# Side-chain changes in a nanobody designed against a BclA C-terminal domain-containing protein

Target sequence, from a Thermoactinomycetaceae BclA C-terminal domain-containing protein: MSPAVSADVFRSNSKRFLPNQTLTFTTVGNRQGVRVNRNRAGEINALITTRPGTYQIDWIVQSISSSPVVVELNINRGAIAYRYAEDKNDIDQLIGLNFVKLRKGSIIRLINRGQRALTVTAQAPGTIRSLLRIHRL

Starting nanobody (VHH) sequence: QVQLVESGGGLVQAGGSLRLSCAASGITDRIQAMGWYRQAPGKERELVAGIDRKGRPLYYADSVKGRFTISRDNAKNTVYLQMNSLKPEDTAVYYCAALVLLRGLNTYWGQGTQVTVSS

The two are predicted to dock like this:
Amino acid sequence: MSPAVSADVFRSNSKRFLPNQTLTFTTVGNRQGVRVNRNRAGEINALITTRPGTYQIDWIVQSISSSPVVVELNINRGAIAYRYAEDKNDIDQLIGLNFVKLRKGSIIRLINRGQRALTVTAQAPGTIRSLLRIHRL
Amino acid sequence: QVQLVESGGGLVQAGGSLRLSCAASGITDRIQAMGWYRQAPGKERELVAGIDRKGRPLYYADSVKGRFTISRDNAKNTVYLQMNSLKPEDTAVYYCAALVLLRGLNTYWGQGTQVTVSS
């Protein structure tokens, strides 16, 4: 029986991300057999695989915007998928659900690819505002 | 807290069609996405198709693109998988799944429904 290989990271506060900026997370939830990368401020900006295989990658971004929101699932500098929202002046939720065959050391990020800043936020204080989970099958 | 009940499986000849249904009950307002997985004997479970709560398709496996269509009836909390041009390699148990956000992100599973495609 193989050990579980999974991680989830989430953001429980609001933050603004400029166009082409990597979305970051504040908190590691579950983590087994996956490395996390942190920026200088200590926030998580990537998940890194330690084993090859097929991974289910799930992510949620809650945002408020007056313009279209575009989030990219990015792996090793290659775009895997895009999600769009055009819901003006209200909180909308973008969800990604992806199956991707990955090598060891694959770097997984979410990137704002919209033309304006994306504010990750939610209505209620302290609730999860964004989440990225990977799970090796 | 979320219960999923699949229906619509069965035996069909190659080239035929089936429509799977998955009815969700419980705390359905916390469901973020739903989807269909399948598992053939001796193989890993694979995601076939996914849909968000606004009815926007999120994913189709390459092997089913153009043949399968996922859809959603929000009034009934029901997701459908229309499977056309079925092939023997589509034979599997098909599972409905719901991605639910509570304290974290959790996946709930139905009991599965058998689809058998004869040549």
């Amino acid at each position: 029986m193989s050990p579980a290989v999974s991680a989830d990271v989430f953001r429980s506060n609001s933050k603004r991300f400029l166009p082409n900026q990597t979305l970051t997370f504040t908190t590691v939830g579950n983590r087994q057999g996956v490395r996390v990368n942190r920026n200088r401020a200590g926030e998580i900006n990537a998940l890194i695989t330690t084993r090859p295989g097929t991974y289910q990658i799930d992510w949620i971004v809650q945002s408020i915007s007056s313009s279209p929101v575009v989030v990219e699932l990015n792996i090793n500098r290659g775009a895997i998928a895009y999600r769009y929202a055009e819901d003006k002046n209200d909180i909308d939720q973008l969800i990604g659900l992806n199956f991707v065959k990955l090598r060891k050391g694959s770097i997984i990020r979410l990137i704002n690819r919209g033309q304006r800043a994306l504010t990750v936020t939610a209505q209620a204080p302290g609730t999860i505002r964004s989440l990225l989970r990977i799970h090796r099958l | 807290q979320v219960q999923l009940v699949e229906s619509g499986g069965g035996l069909v000849q190659a080239g035929g069609s089936l429509r799977l249904s998955c009815a969700a009950s419980g705390i359905t307002d916390r469901i973020q996405a739903m989807g269909w997985y399948r598992q053939a004997p001796g193989k890993e479970r694979e995601l076939v198709a996914g849909i968000d709560r606004k009815g926007r398709p999120l994913y189709y496996a390459d092997s089913v693109k153009g043949r399968f269509t996922i859809s959603r009836d929000n009034a009934k909390n029901t997701v459908y998988l229309q499977m056309n041009s079925l092939k023997p390699e589509d034979t599997a148990v098909y599972y409905c799944a719901a991605l639910v956000l509570l304290r974290g992100l959790n996946t709930y599973w139905g009991q599965g429904t058998q689809v058998t495609v004869s040549s």

The site lies mainly on target β-strands, where hydrophobic I60, I95, L97, F99 and L131 accompany polar D58, D92, Q93 and R133. The starting binder meets it with all three CDR loops and part of its framework. Numbering is sequential along each chain and follows no antibody scheme.

All structures and binding outcomes here are predicted, not measured. Each round modifies the baseline, the best design up to that point.

## CDR2 and CDR3 along the target strands

Round 1 changes Y to W at position 59 in CDR2 and N to Y at position 106 in CDR3, and the predicted effect on binding is favorable. Binder Y59 rests against target F99, whereas the larger W59 lies against target Y82, and binder R56 gains a salt bridge to target E86. Position 106 only grazes target R133 in either form. The new CDR2 contacts may explain the gain, but neither change is tested alone. Both enter the baseline.

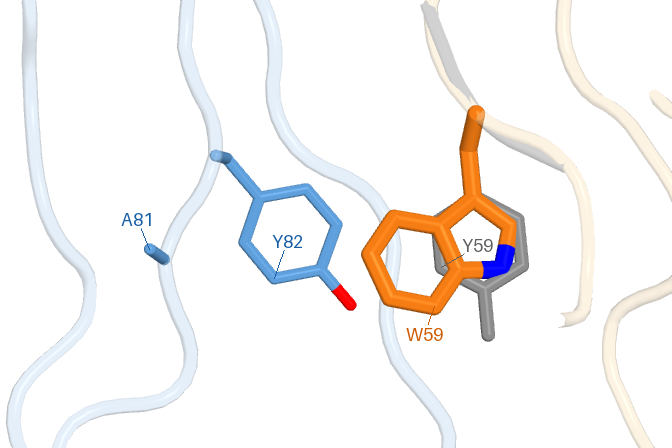
Y to W at binder position 59 near target A81 and Y82, with the old binder overlaid on the new pose, the old side chain gray, the new one orange and target residues blue. Only one of the repeated predictions is pictured each time, with dashes for its possible hydrogen bonds; the discussion ignores those that don't recur across predictions.

Round 2 changes G to P at position 50 and D to T at position 52, both in CDR2. All told, the variant is predicted to bind far more weakly. In the baseline, binder G50 brushes target L97 and binder D52 has no stable partner. The variant cannot be placed reliably on the target. Since little direct contact is at stake, one possible cause is that proline restricts a backbone that needs glycine's freedom. The baseline stands.

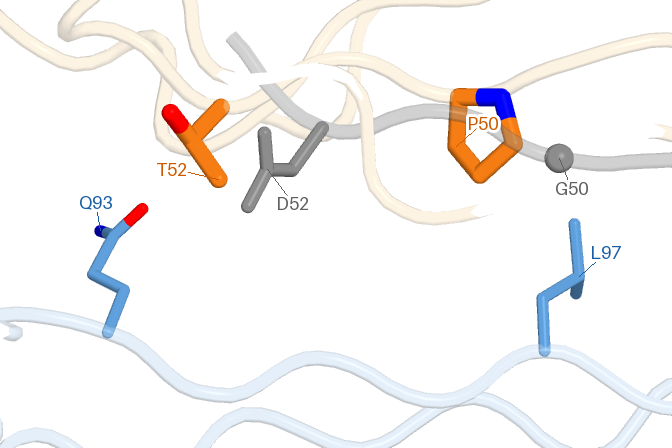
G to P at binder position 50 and D to T at position 52, with target Q93 and L97.

Round 3 changes L to Y at position 58 in CDR2 and, in CDR3, L to F at position 99, L to I at position 105 and T to I at position 107. Predicted binding deteriorates sharply. Beforehand, binder L58 contacts target Y84 and I95, binder L99 contacts target D58 and L97, and binder L105 lies against target I60, L131 and R133. Target R133 also forms hydrogen bonds with binder T107 and the L105 backbone. No dependable complex emerges afterward. Reshaping three leucines while removing the threonine hydroxyl may spoil this fit, and the changes are dropped.

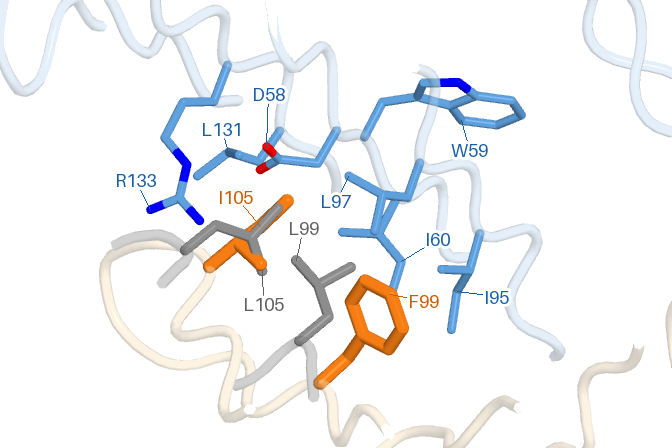
L to I at binder position 105 and L to F at position 99, with target residues including D58, I60, L97 and R133.

Round 4 changes G to I at position 50, D to K at position 52, R to D at position 53 and K to R at position 54, all in CDR2. The prediction is severely impaired binding. Of the original residues, only binder K54 has a firm contact, a salt bridge to target D92, while binder G50 and R53 skim target L97 and Q93, respectively. The variant's placement is uncertain. Added bulk at position 50 and two charge reversals could each disturb the loop, and nothing is retained.

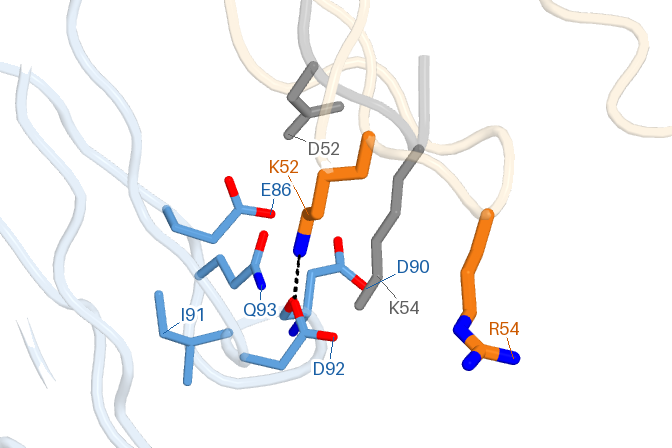
D to K at binder position 52 and K to R at position 54, with target residues including E86, D90 and D92.

Round 5 changes R to K at position 56 in CDR2, and this binder is expected to bind less tightly than the baseline. Arginine both packs against target E86 and forms a salt bridge with it, whereas lysine keeps only the salt bridge. Binder W59 also loses target Y82, and binder L99 loses target L97. Positive charge alone seems insufficient, perhaps because the flat guanidinium group also helps seat the loop. R56 stays.

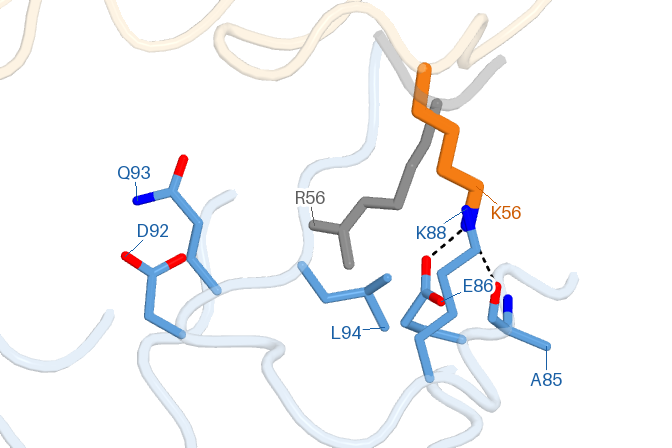
R to K at binder position 56, with target residues including E86, D92 and Q93.

## The three CDRs across the hydrophobic patch

Round 6 changes D to S at position 29 in CDR1, K to R at position 54 and W to Y at position 59 in CDR2, and Y to D at position 106 in CDR3. Computed affinity shows a large decrease. In the baseline, binder K54 pairs with target D92, binder W59 meets target Y82, binder Y106 grazes target R133, and binder D29 has no lasting contact. The variant yields no trustworthy bound structure, so the contacts cannot identify the cause. It is discarded.

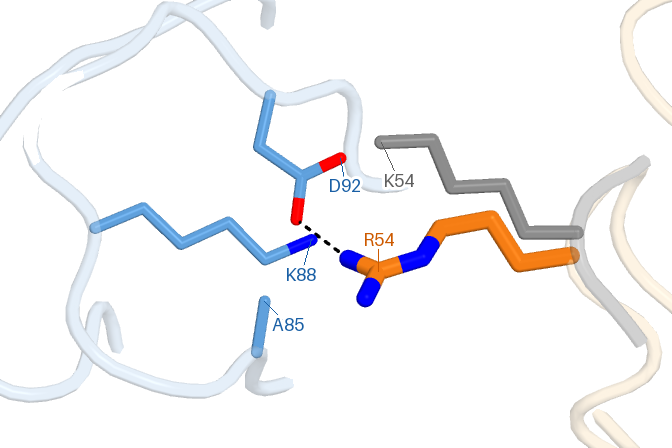
K to R at binder position 54, with target A85, K88 and D92.

Round 7 changes L to I at position 99, L to F at position 105, Y to H at position 106 and T to V at position 107, all in CDR3. The modelled effect is strongly unfavorable. The two leucines previously cover target D58, L97, I60, L131 and R133, and the variant has no well-defined position on the target. Valine resembles threonine in shape but has no hydroxyl to offer target R133. That loss may compound poorer packing, and the baseline is kept.

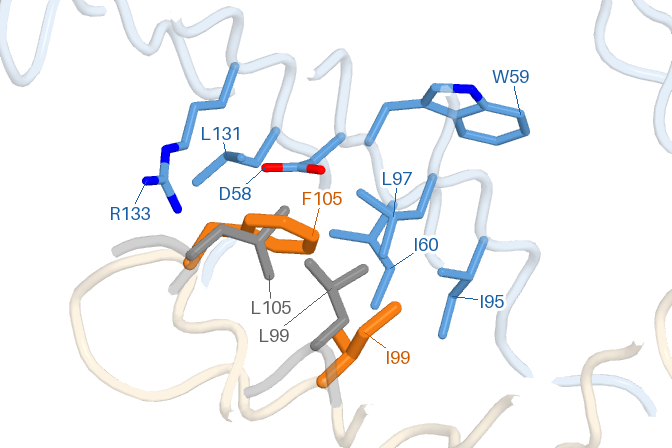
L to F at binder position 105 and L to I at position 99, with target residues including D58, I60, L131 and R133.

Round 8 changes L to F at position 58 in CDR2, with L to N at position 99 and L to M at position 105 in CDR3. Overall, the variant is computed to bind much more weakly. These leucines span the site from target Y84 to R133, and without them no credible complex forms, even with binder T107 intact. This suggests that leucine packing matters in its own right, although the three contributions cannot be separated. None of the changes is carried forward.

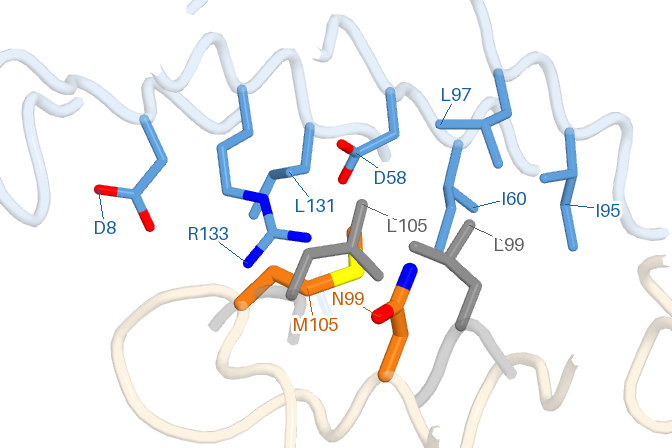
L to M at binder position 105 and L to N at position 99, with target residues including D58, I60, L97 and L131.

Round 9 changes D to S at position 29 and Q to N at position 32 in CDR1, and reverts W to Y at position 59 in CDR2. Predicted binding improves. The shorter N32 preserves the contact with target I60 and the hydrogen bond to target Q93, and now also packs against Q93. Position 59 leaves target Y82 for L97 and N98, while position 29 still has no steady partner. Target L97 gains binder L58 and loses binder L99. A closer fit around target Q93 and L97 may be responsible, and all three changes join the baseline. Because two of them also occur in round 6, that earlier loss more plausibly involves binder R54 or D106.

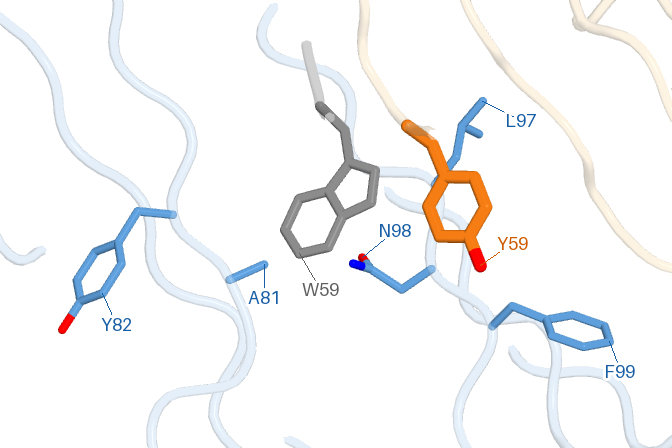
W to Y at binder position 59, with target residues including Y82, L97, N98 and F99.

Round 10 changes N to G at position 32, Y to G at position 59, G to R at position 104 and T to V at position 107, across all three CDRs. Modelled binding is greatly impaired, and the bound arrangement is unresolved. The glycines remove side chains that contact target I60, Q93, L97 and N98, and valine again removes the hydroxyl beside target R133. Arginine adds bulk where binder G104 lightly touches target I128 and L131. Any of these could contribute, and all are rejected.

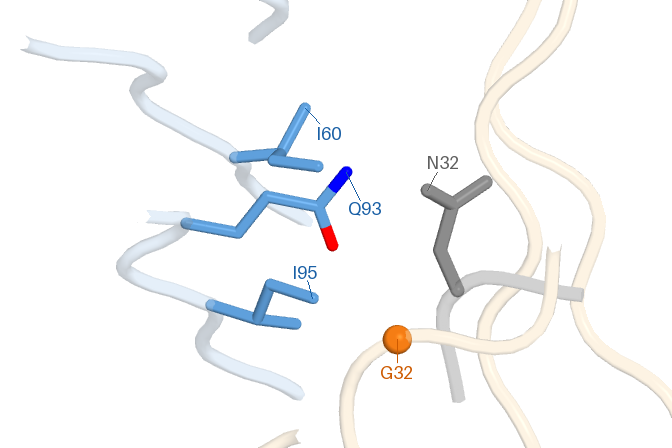
N to G at binder position 32, with target I60, Q93 and I95.

Round 11 changes L to F at position 58 in CDR2, and the binder is expected to hold the target less tightly than the baseline does. Leucine lies against target I95 and L97, whereas phenylalanine meets target Y82 and Y84. Both allow a backbone hydrogen bond with target R83. The binder shifts, so that its N32 reaches target I95 and its Y37 reaches target L97, while its E46, L47 and Y59 lose target F99, L97 and N98, respectively. The ring apparently finds aromatic partners at the expense of the wider fit, and L58 remains.

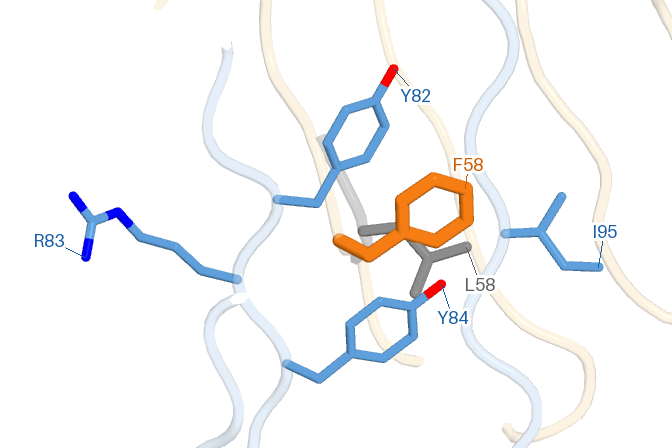
L to F at binder position 58, with the old binder overlaid on the new pose, beside target Y82, R83, Y84 and I95.

## CDR3 at target I128 and the polar face of CDR2

Round 12 changes L to I at position 101 in CDR3, and computed affinity falls steeply. Both isomers contact target I60 and I128. Elsewhere, binder E46, Y59 and L99 lose target F99, N98 and D58, respectively, while binder K54 gains a salt bridge to target D90. The local contacts do not explain so large a loss, though branching nearer the backbone may alter how CDR3 sits. The baseline keeps L101.

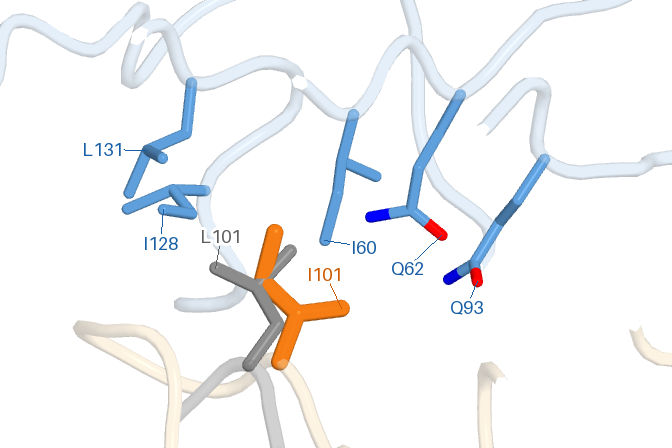
L to I at binder position 101, with target residues including I60, Q62 and I128.

Round 13 changes G to A at position 50 and R to Y at position 56 in CDR2, with L to K at position 99 and G to S at position 104 in CDR3. The predicted effect is highly unfavorable. In this baseline, binder R56 forms a salt bridge with target D92, binder L99 rests on target D58, and both glycines make only marginal contact. Tyrosine cannot preserve the salt bridge. Lysine could in principle pair with target D58, but no reliable structure emerges to support that. The changes are set aside.

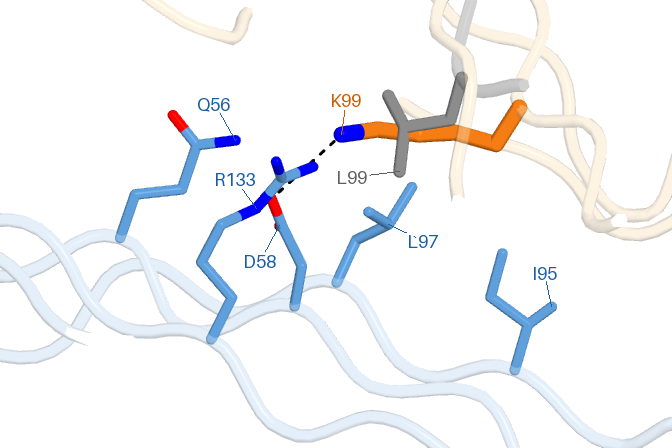
L to K at binder position 99, with target residues including Q56, D58, L97 and R133.

Round 14 changes R to S at position 53 in CDR2, and the variant is predicted to bind more strongly. Arginine only brushes target Q93, and serine makes no persistent contact, so the contacts leave the gain unexplained. Removing a long, charged side chain with no firm partner may ease the loop's fit. S53 enters the baseline.

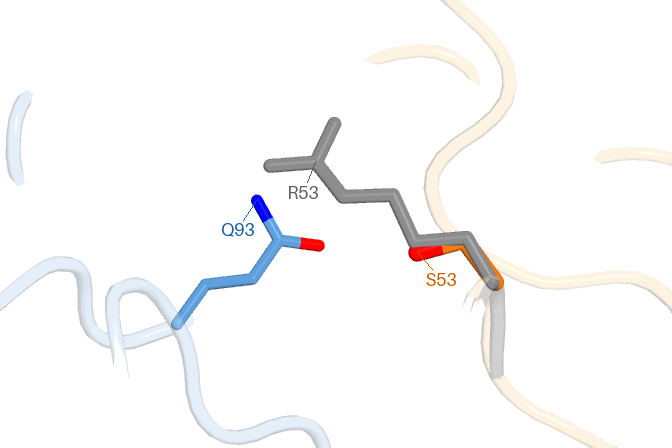
R to S at binder position 53, with target Q93.

Round 15 changes Y to E at position 59 in CDR2 and, in CDR3, L to G at position 102, R to K at position 103 and Y to T at position 106. Computed binding improves. Position 59 exchanges packing against target L97, N98 and F99 for a salt bridge to target R83. Positions 102 and 103 still only skim target I128, as position 106 does target R133. Binder Y37 replaces binder E46 against target F99, binder E44 gains a hydrogen bond to target T54, and binder L99 regains target L97, while binder N32 loses target I60. The new charge pair is a plausible contributor, but it is not isolated. All four changes are retained.

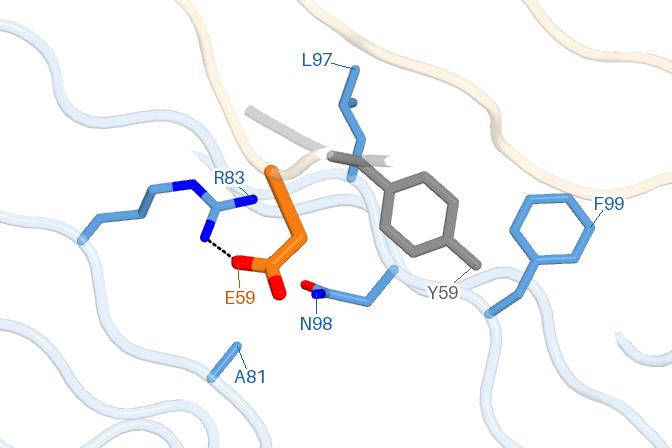
Y to E at binder position 59, with target A81, R83, L97, N98 and F99.

## The assembled interface

The round 15 design is the best overall, with a confidently modelled interface and far better predicted binding than the start. It differs from the starting binder by S29, N32, S53, E59, G102, K103 and T106.

Final nanobody sequence: QVQLVESGGGLVQAGGSLRLSCAASGITSRINAMGWYRQAPGKERELVAGIDSKGRPLEYADSVKGRFTISRDNAKNTVYLQMNSLKPEDTAVYYCAALVLGKGLTTYWGQGTQVTVSS

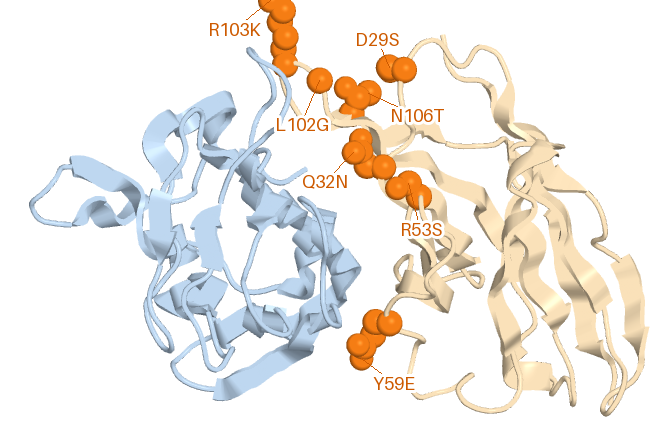
The whole final complex, with the target pale blue, the binder pale orange and side chains that differ from the start as orange spheres.

The predictions favor a binder that covers this site with leucines: L58 on target R83, I95 and L97, L99 on target D58 and L97, L101 on target I60 and I128, and L105 on target L131 and R133. Single changes support leucine at positions 58 and 101, whereas the evidence at 99 and 105 comes only from combined changes. Binder framework residues Y37 and L47, which are never varied, cover target F99.

Around this core, the favored design matches the target's polar groups. Binder K54 and R56 pair with target D92, and binder E59 pairs with target R83. The amide of binder N32 hydrogen-bonds to target Q93, and binder T107 and the L105 backbone engage target R133. At binder position 53, a small serine is preferred to arginine.

The predictions disfavor phenylalanine at binder position 58, isoleucine at 101 and lysine at 56, conservative as these changes appear. They also disfavor every tested combination that replaces binder G50, K54, G104 or T107, or several of the core leucines at once.